User: The target is ubiquinone biosynthesis protein COQ4 homolog, mitochondrial, from Leishmania infantum.

Target sequence: MKNCMMADQRGRSILKHQPVVGDEALEFSRGLAPSTFGFRYAAYMDRNHFLPSGRTAVKHIADPTLAYVMTRYRQCHDFVHIITGCGRSIEEELAVKIFEWKHTGLPLGLLSLLGGAPRLAAAQWAHMRLYWEWASRNAPCSRHGEPAVPMYLNVPWEDMLAKEYDEVVAYTGITPLPQFLEKRQQH

Starting minibinder: LEELKRAIKRAQEKFAAYRNTDDPDERRQIREEIYDEVDEIFLKYIDYGAKHADLLDSDEFKAVRREIIGIVADLAQL

Structure prediction before any mutation:
Amino acid sequence: MKNCMMADQRGRSILKHQPVVGDEALEFSRGLAPSTFGFRYAAYMDRNHFLPSGRTAVKHIADPTLAYVMTRYRQCHDFVHIITGCGRSIEEELAVKIFEWKHTGLPLGLLSLLGGAPRLAAAQWAHMRLYWEWASRNAPCSRHGEPAVPMYLNVPWEDMLAKEYDEVVAYTGITPLPQFLEKRQQH
Amino acid sequence: LEELKRAIKRAQEKFAAYRNTDDPDERRQIREEIYDEVDEIFLKYIDYGAKHADLLDSDEFKAVRREIIGIVADLAQL
């Protein structure tokens, strides 16, 4: 994960400056227009009673850069839910875990697929295949061609709260999961 | 199920190869091959679940799942 961030100039800047999303950013986002990325972020956090400060407790990692990478991973997880259009259902959480795997190479989220999967019906297993395809097509540029799609930890989410949701989607190049599924159903 | 076991074996061999080389270019290539094998493992795992959801409690499948957990643990150490 750290090496993926180091390969990109945006990631190197983030690792150098180590931006952190604070509770003030959440308060700012609450005041934005409903069409903005920040408002959707605030609505998600408030609906689930989450705070950015609750996402920063990373302990016992000796390398300070790796400690920050894990902190950023935890904070950006909430932004991933917003940009991908994935809610909090078991299937949607697994879709986000697959997405994070394809972007970061961090395998810890895949344990959820191993541990939670025995509860899935056959139809839900087929949905996991679709989510894997979706995540693969939304992986960083080196895996799916040009133009470059930034790895989501390298996106300056903190600077984009006031932007329109669709503008942020366009910046990331990510196809939200509902849109991906809608296109497949039309064929 | 046998294709999934073969993919797991290939990944284990590549982890061993990764541990036995110091060359940065070789390590990078083997790591990419490991990610490709892990991707294949999970795709086959998902396909098995979709076709054989009623067999996921079998002792044979549980043993395979434990091996995949071991693969994830090895990958986390890269």

Model: All structures and binding outcomes here are computed predictions, not measurements.

User: For the first round, true or false: the V38I, Y45F binder is predicted to bind less tightly than the start.

Model: False; predicted binding is roughly equal, so the start remains the reference. On binder helix 2, I38 still meets target W101. F45 loses target L113, including a backbone hydrogen bond, but keeps L114, A117 and W125, suggesting the hydroxyl is dispensable.

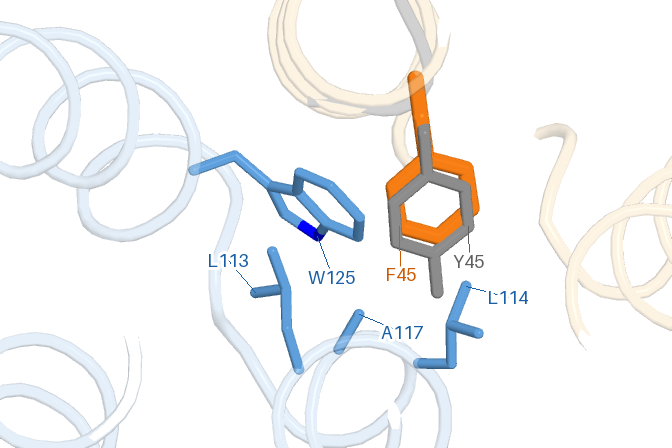
Y45F beside target L113, L114, A117 and W125, with the old side chain gray, the new orange and target residues blue. Only one of the repeated predictions is pictured each time, with dashes for its possible hydrogen bonds; the discussion ignores those that don't recur across predictions.

User: Would V38I with Y45L be a predicted gain or loss?

Model: Neither one, so the reference stands. I38 again touches target W101, while L45 keeps only W125. A new salt bridge from binder E32 to target R143 may offset the lost packing.

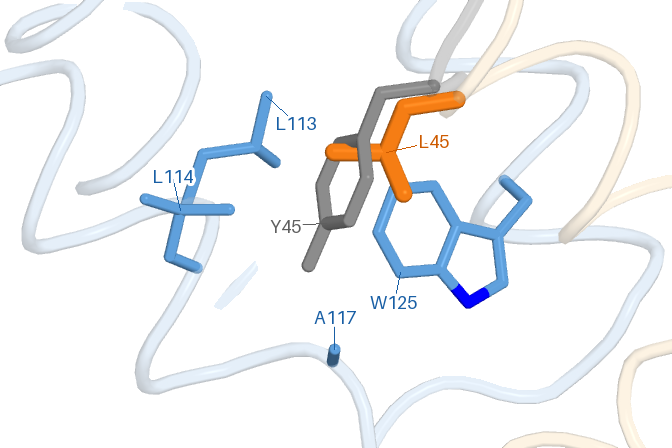
Y45L with target L113, L114, A117 and W125.

User: Does Y35R with A53P impair modelled binding?

Model: No, it improves predicted binding and becomes the reference. R35 keeps target W101 but loses G105. In a binder loop, P53 rests against target A122, which alanine only grazes, and binder D39 gains a hydrogen bond to target W101. Proline may steady the loop, though neither mutation is tested alone.

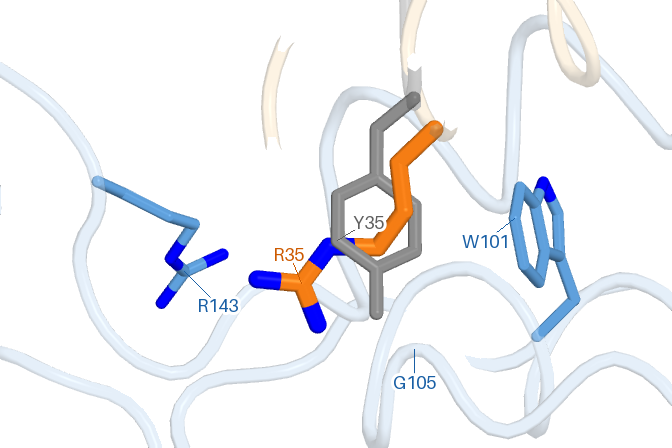
Y35R with target W101, G105 and R143.

User: Does V38A with I46F help or hurt in the predictions?

Model: Neither, and both are dropped. A38 nearly loses target W101. F46, also on helix 2, gives up target R129 but retains L113, W125, M128 and W132, so a ring seems to fit this largely hydrophobic patch.

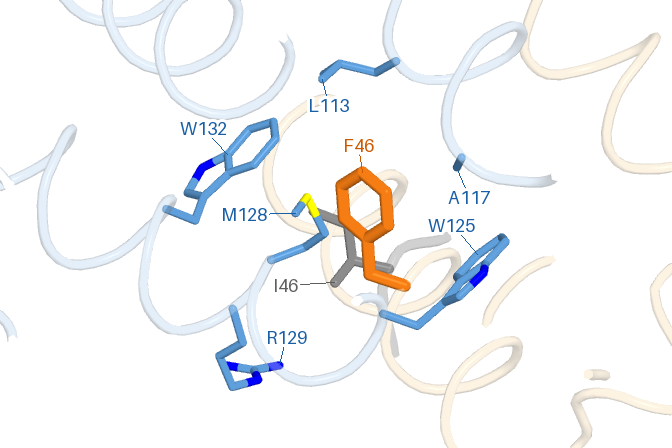
I46F among target L113, W125, M128, R129 and W132.

User: Is G49L with L56A predicted to be harmful or helpful?

Model: Helpful, apparently; both join the reference. Shortening binder loop residue 56 removes its contact with target W125, while L49 on helix 2 now packs against that ring, which glycine scarcely reaches. Leucine also favors helices more than glycine does, so the pair may support the tryptophan more firmly.

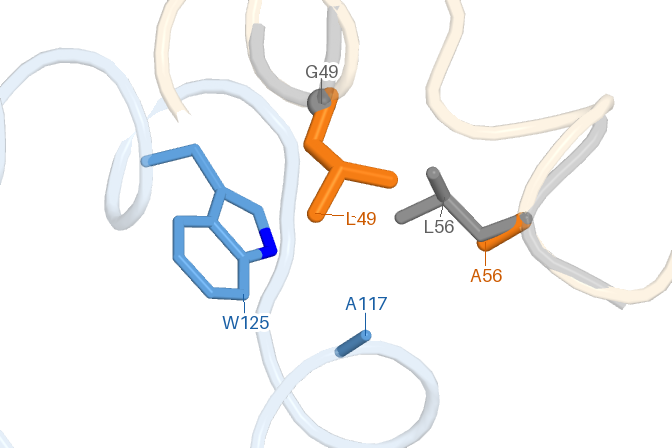
G49L and L56A near target A117 and W125.

User: Is the L1M, Y45F variant predicted to be better, worse or the same as the reference?

Model: Better, and it becomes the reference. Binder residue 1 has no lasting target contact either way. F45 keeps target L114 and W125 but loses L113 packing and hydrogen bonds to the L113 and L114 backbone. These contacts don't explain the gain, and Y45F brings none alongside V38I in the first round.

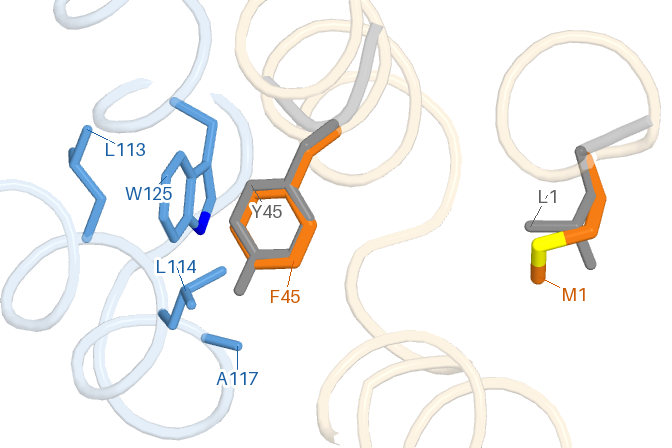
Y45F and L1M, with target L113, L114, A117 and W125.

User: True or false: F42M with V72Y is expected to bind less tightly than the reference.

Model: True, predicted binding is weaker, so neither is kept. M42 on helix 2 meets the same target residues as phenylalanine: L110, L113, L114 and W132. Y72 on helix 3 trades target L108 for L110. Flexible methionine may fill its site less well, or tyrosine may be too bulky or polar among leucines.

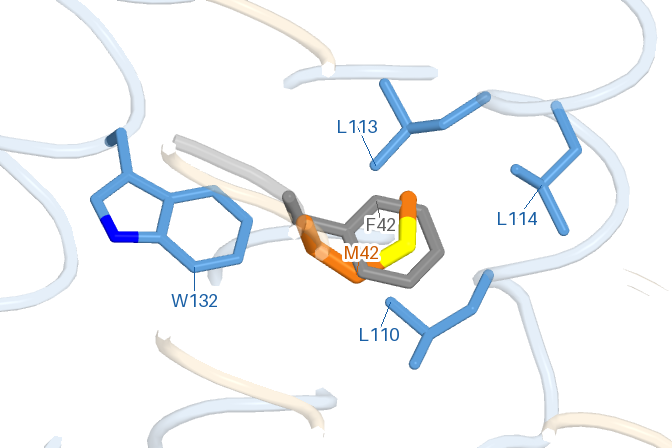
F42M among target L110, L113, L114 and W132.

User: Would D39E with V72L be a gain or a loss for predicted binding?

Model: Neither one; the reference holds. E39 preserves the salt bridge to target K102, while its hydrogen bond moves from W101 to W132. L72 keeps target L111 and exchanges P107 and L108 for L110. Conserving charge and aliphatic character may be enough.

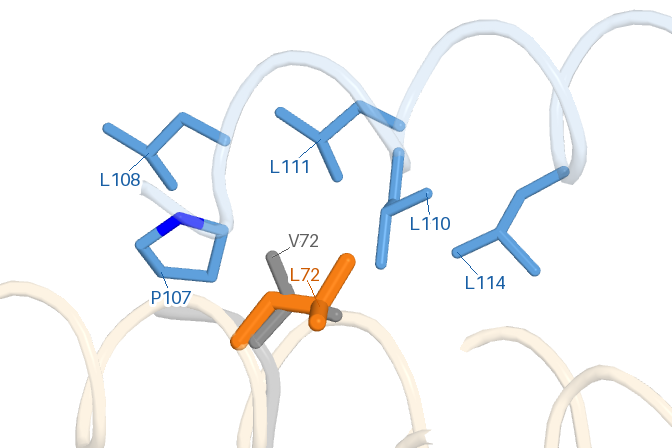
V72L with target P107, L108, L110 and L111.

User: Does R35Y with I46L impair computed binding?

Model: Yes, predicted binding is impaired, and both are discarded. Y35 keeps target W101 and adds H144, but binder D39 loses its hydrogen bond to target W101. L46 retains target W125 and M128 while losing R129 and W132. The tolerated F46 keeps target W132, so that loss may matter more.

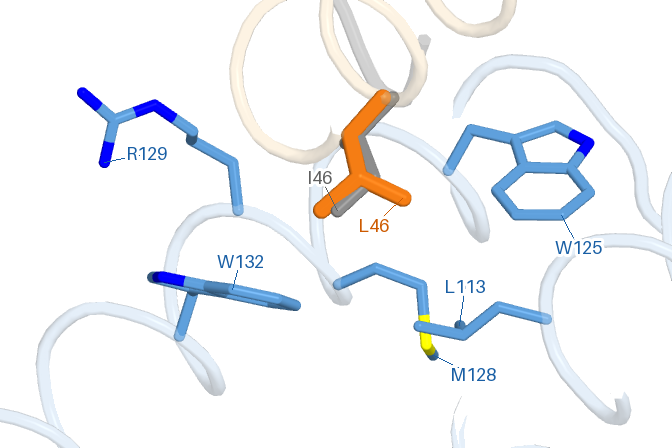
I46L with target W125, M128, R129 and W132.

User: Is R65L with I68F expected to help or hurt?

Model: It probably hurts, so the reference stays. On helix 3, L65 touches target P118 in place of arginine's packing and backbone hydrogen bond with L114. F68 still meets target L114, but binder F42 and F45 lose it, and F45 also loses target W125. The pair may disturb neighboring packing.

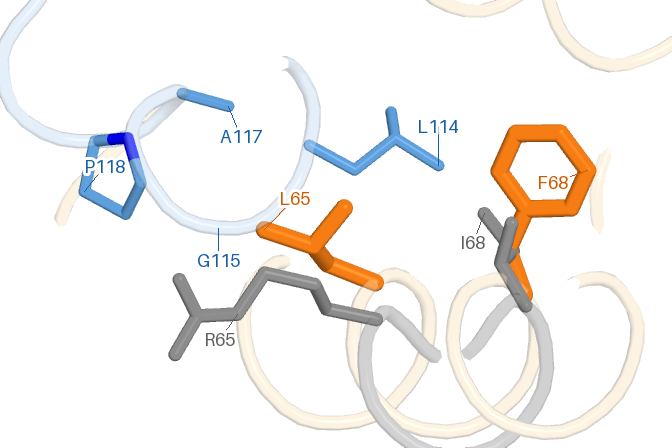
R65L and I68F near target L114, G115, A117 and P118.

User: Is D39E with V72I harmful or helpful, as modelled?

Model: Neither, apparently, leaving the reference unchanged. E39 again pairs with target K102. I72 keeps valine's contacts with target P107, L108 and L111 and adds L110, with no evident benefit.

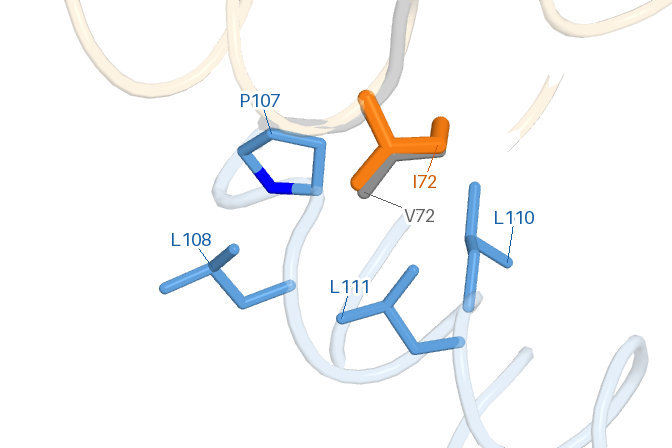
V72I among target P107, L108, L110 and L111.

User: Is predicted binding better, worse or the same with L43Y and R65Y?

Model: Worse, so neither carries forward. Y43 keeps target W132 but loses R129, which now lies near binder K51, another positive charge. Y65 preserves the hydrogen bond to target L114 and adds A117, yet binder I69 loses target L111 and L114, and binder F45 loses target W125. Repulsion or disrupted packing could be responsible.

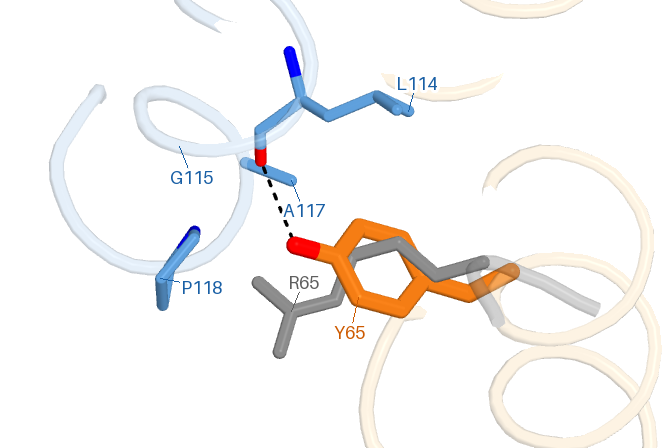
R65Y beside target L114, G115, A117 and P118.

User: True or false: D25E with R35Y weakens predicted binding.

Model: False; it is predicted to be about equal, and the reference remains. Binder residue 25 makes no stable target contact before or after. Y35, like arginine, lies against target W101, and binder E32 gains a salt bridge to target R143. This suggests I46L is the likelier cause of the loss in round nine.

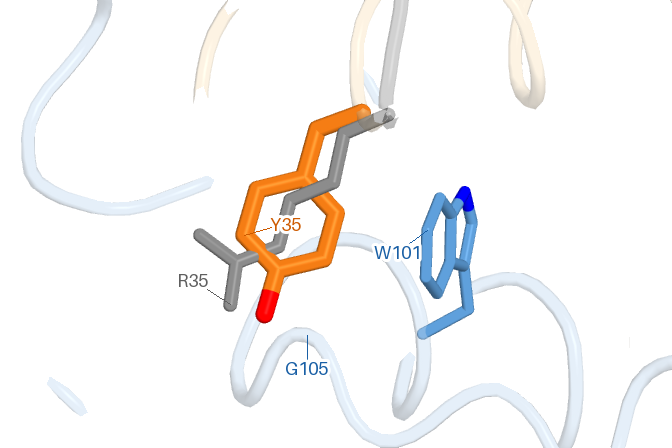
R35Y with target W101 and G105.

User: Would A17E with F61L be a computed gain or loss?

Model: Neither one, so both are left out. Binder residue 17, on helix 1, has no consistent target contact in either form, and L61 loses only a glancing touch on target A117. Binder R65 and I69 lose packing against target L114, perhaps offset by new contacts from binder F45 and R65 to target A117.

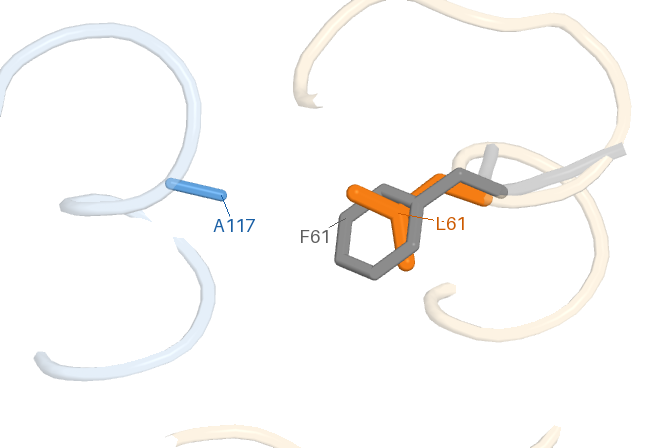
F61L near target A117.

User: Which design comes out best overall?

Model: The round six reference, carrying L1M, Y35R, Y45F, G49L, A53P and L56A. It is predicted to bind far better than the start, with a confidently modelled interface.

Final sequence: MEELKRAIKRAQEKFAAYRNTDDPDERRQIREEIRDEVDEIFLKFIDYLAKHPDLADSDEFKAVRREIIGIVADLAQL

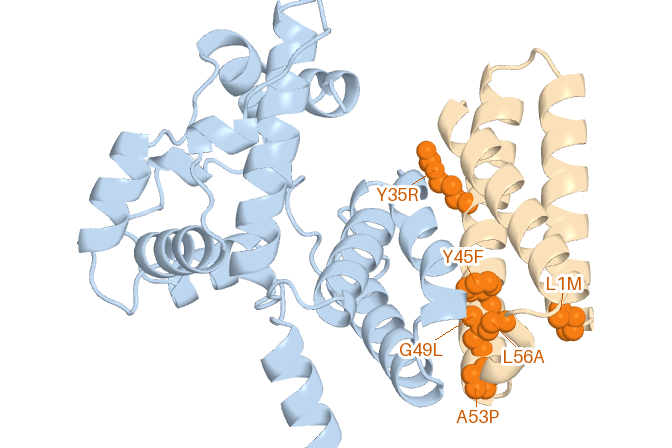
The final complex, with the target pale blue, the binder pale orange and side chains that differ from the start as orange spheres.

User: What does this target want from a binder?

Model: The predictions favor a hydrophobic face across two helices. On helix 2, binder F42, L43, F45, I46 and L49 cover the target patch around L114, W125 and W132, with binder loop residue P53 against target A122. On helix 3, binder I68, I69, V72, L75 and A76 cover target W101, P107, L108, L111 and L114. Charged residues complete the interface: binder D39 and D47 pair with target K102 and R129, and binder R65 hydrogen-bonds to the backbone of target L114.

The modelled binder tolerates arginine or tyrosine at 35, either acid at 39, and valine, isoleucine or leucine at 72. The predictions argue against F42M with V72Y, I46L with R35Y, L43Y with R65Y, and probably R65L with I68F. Because mutations come in pairs, preferences at single positions remain inferences.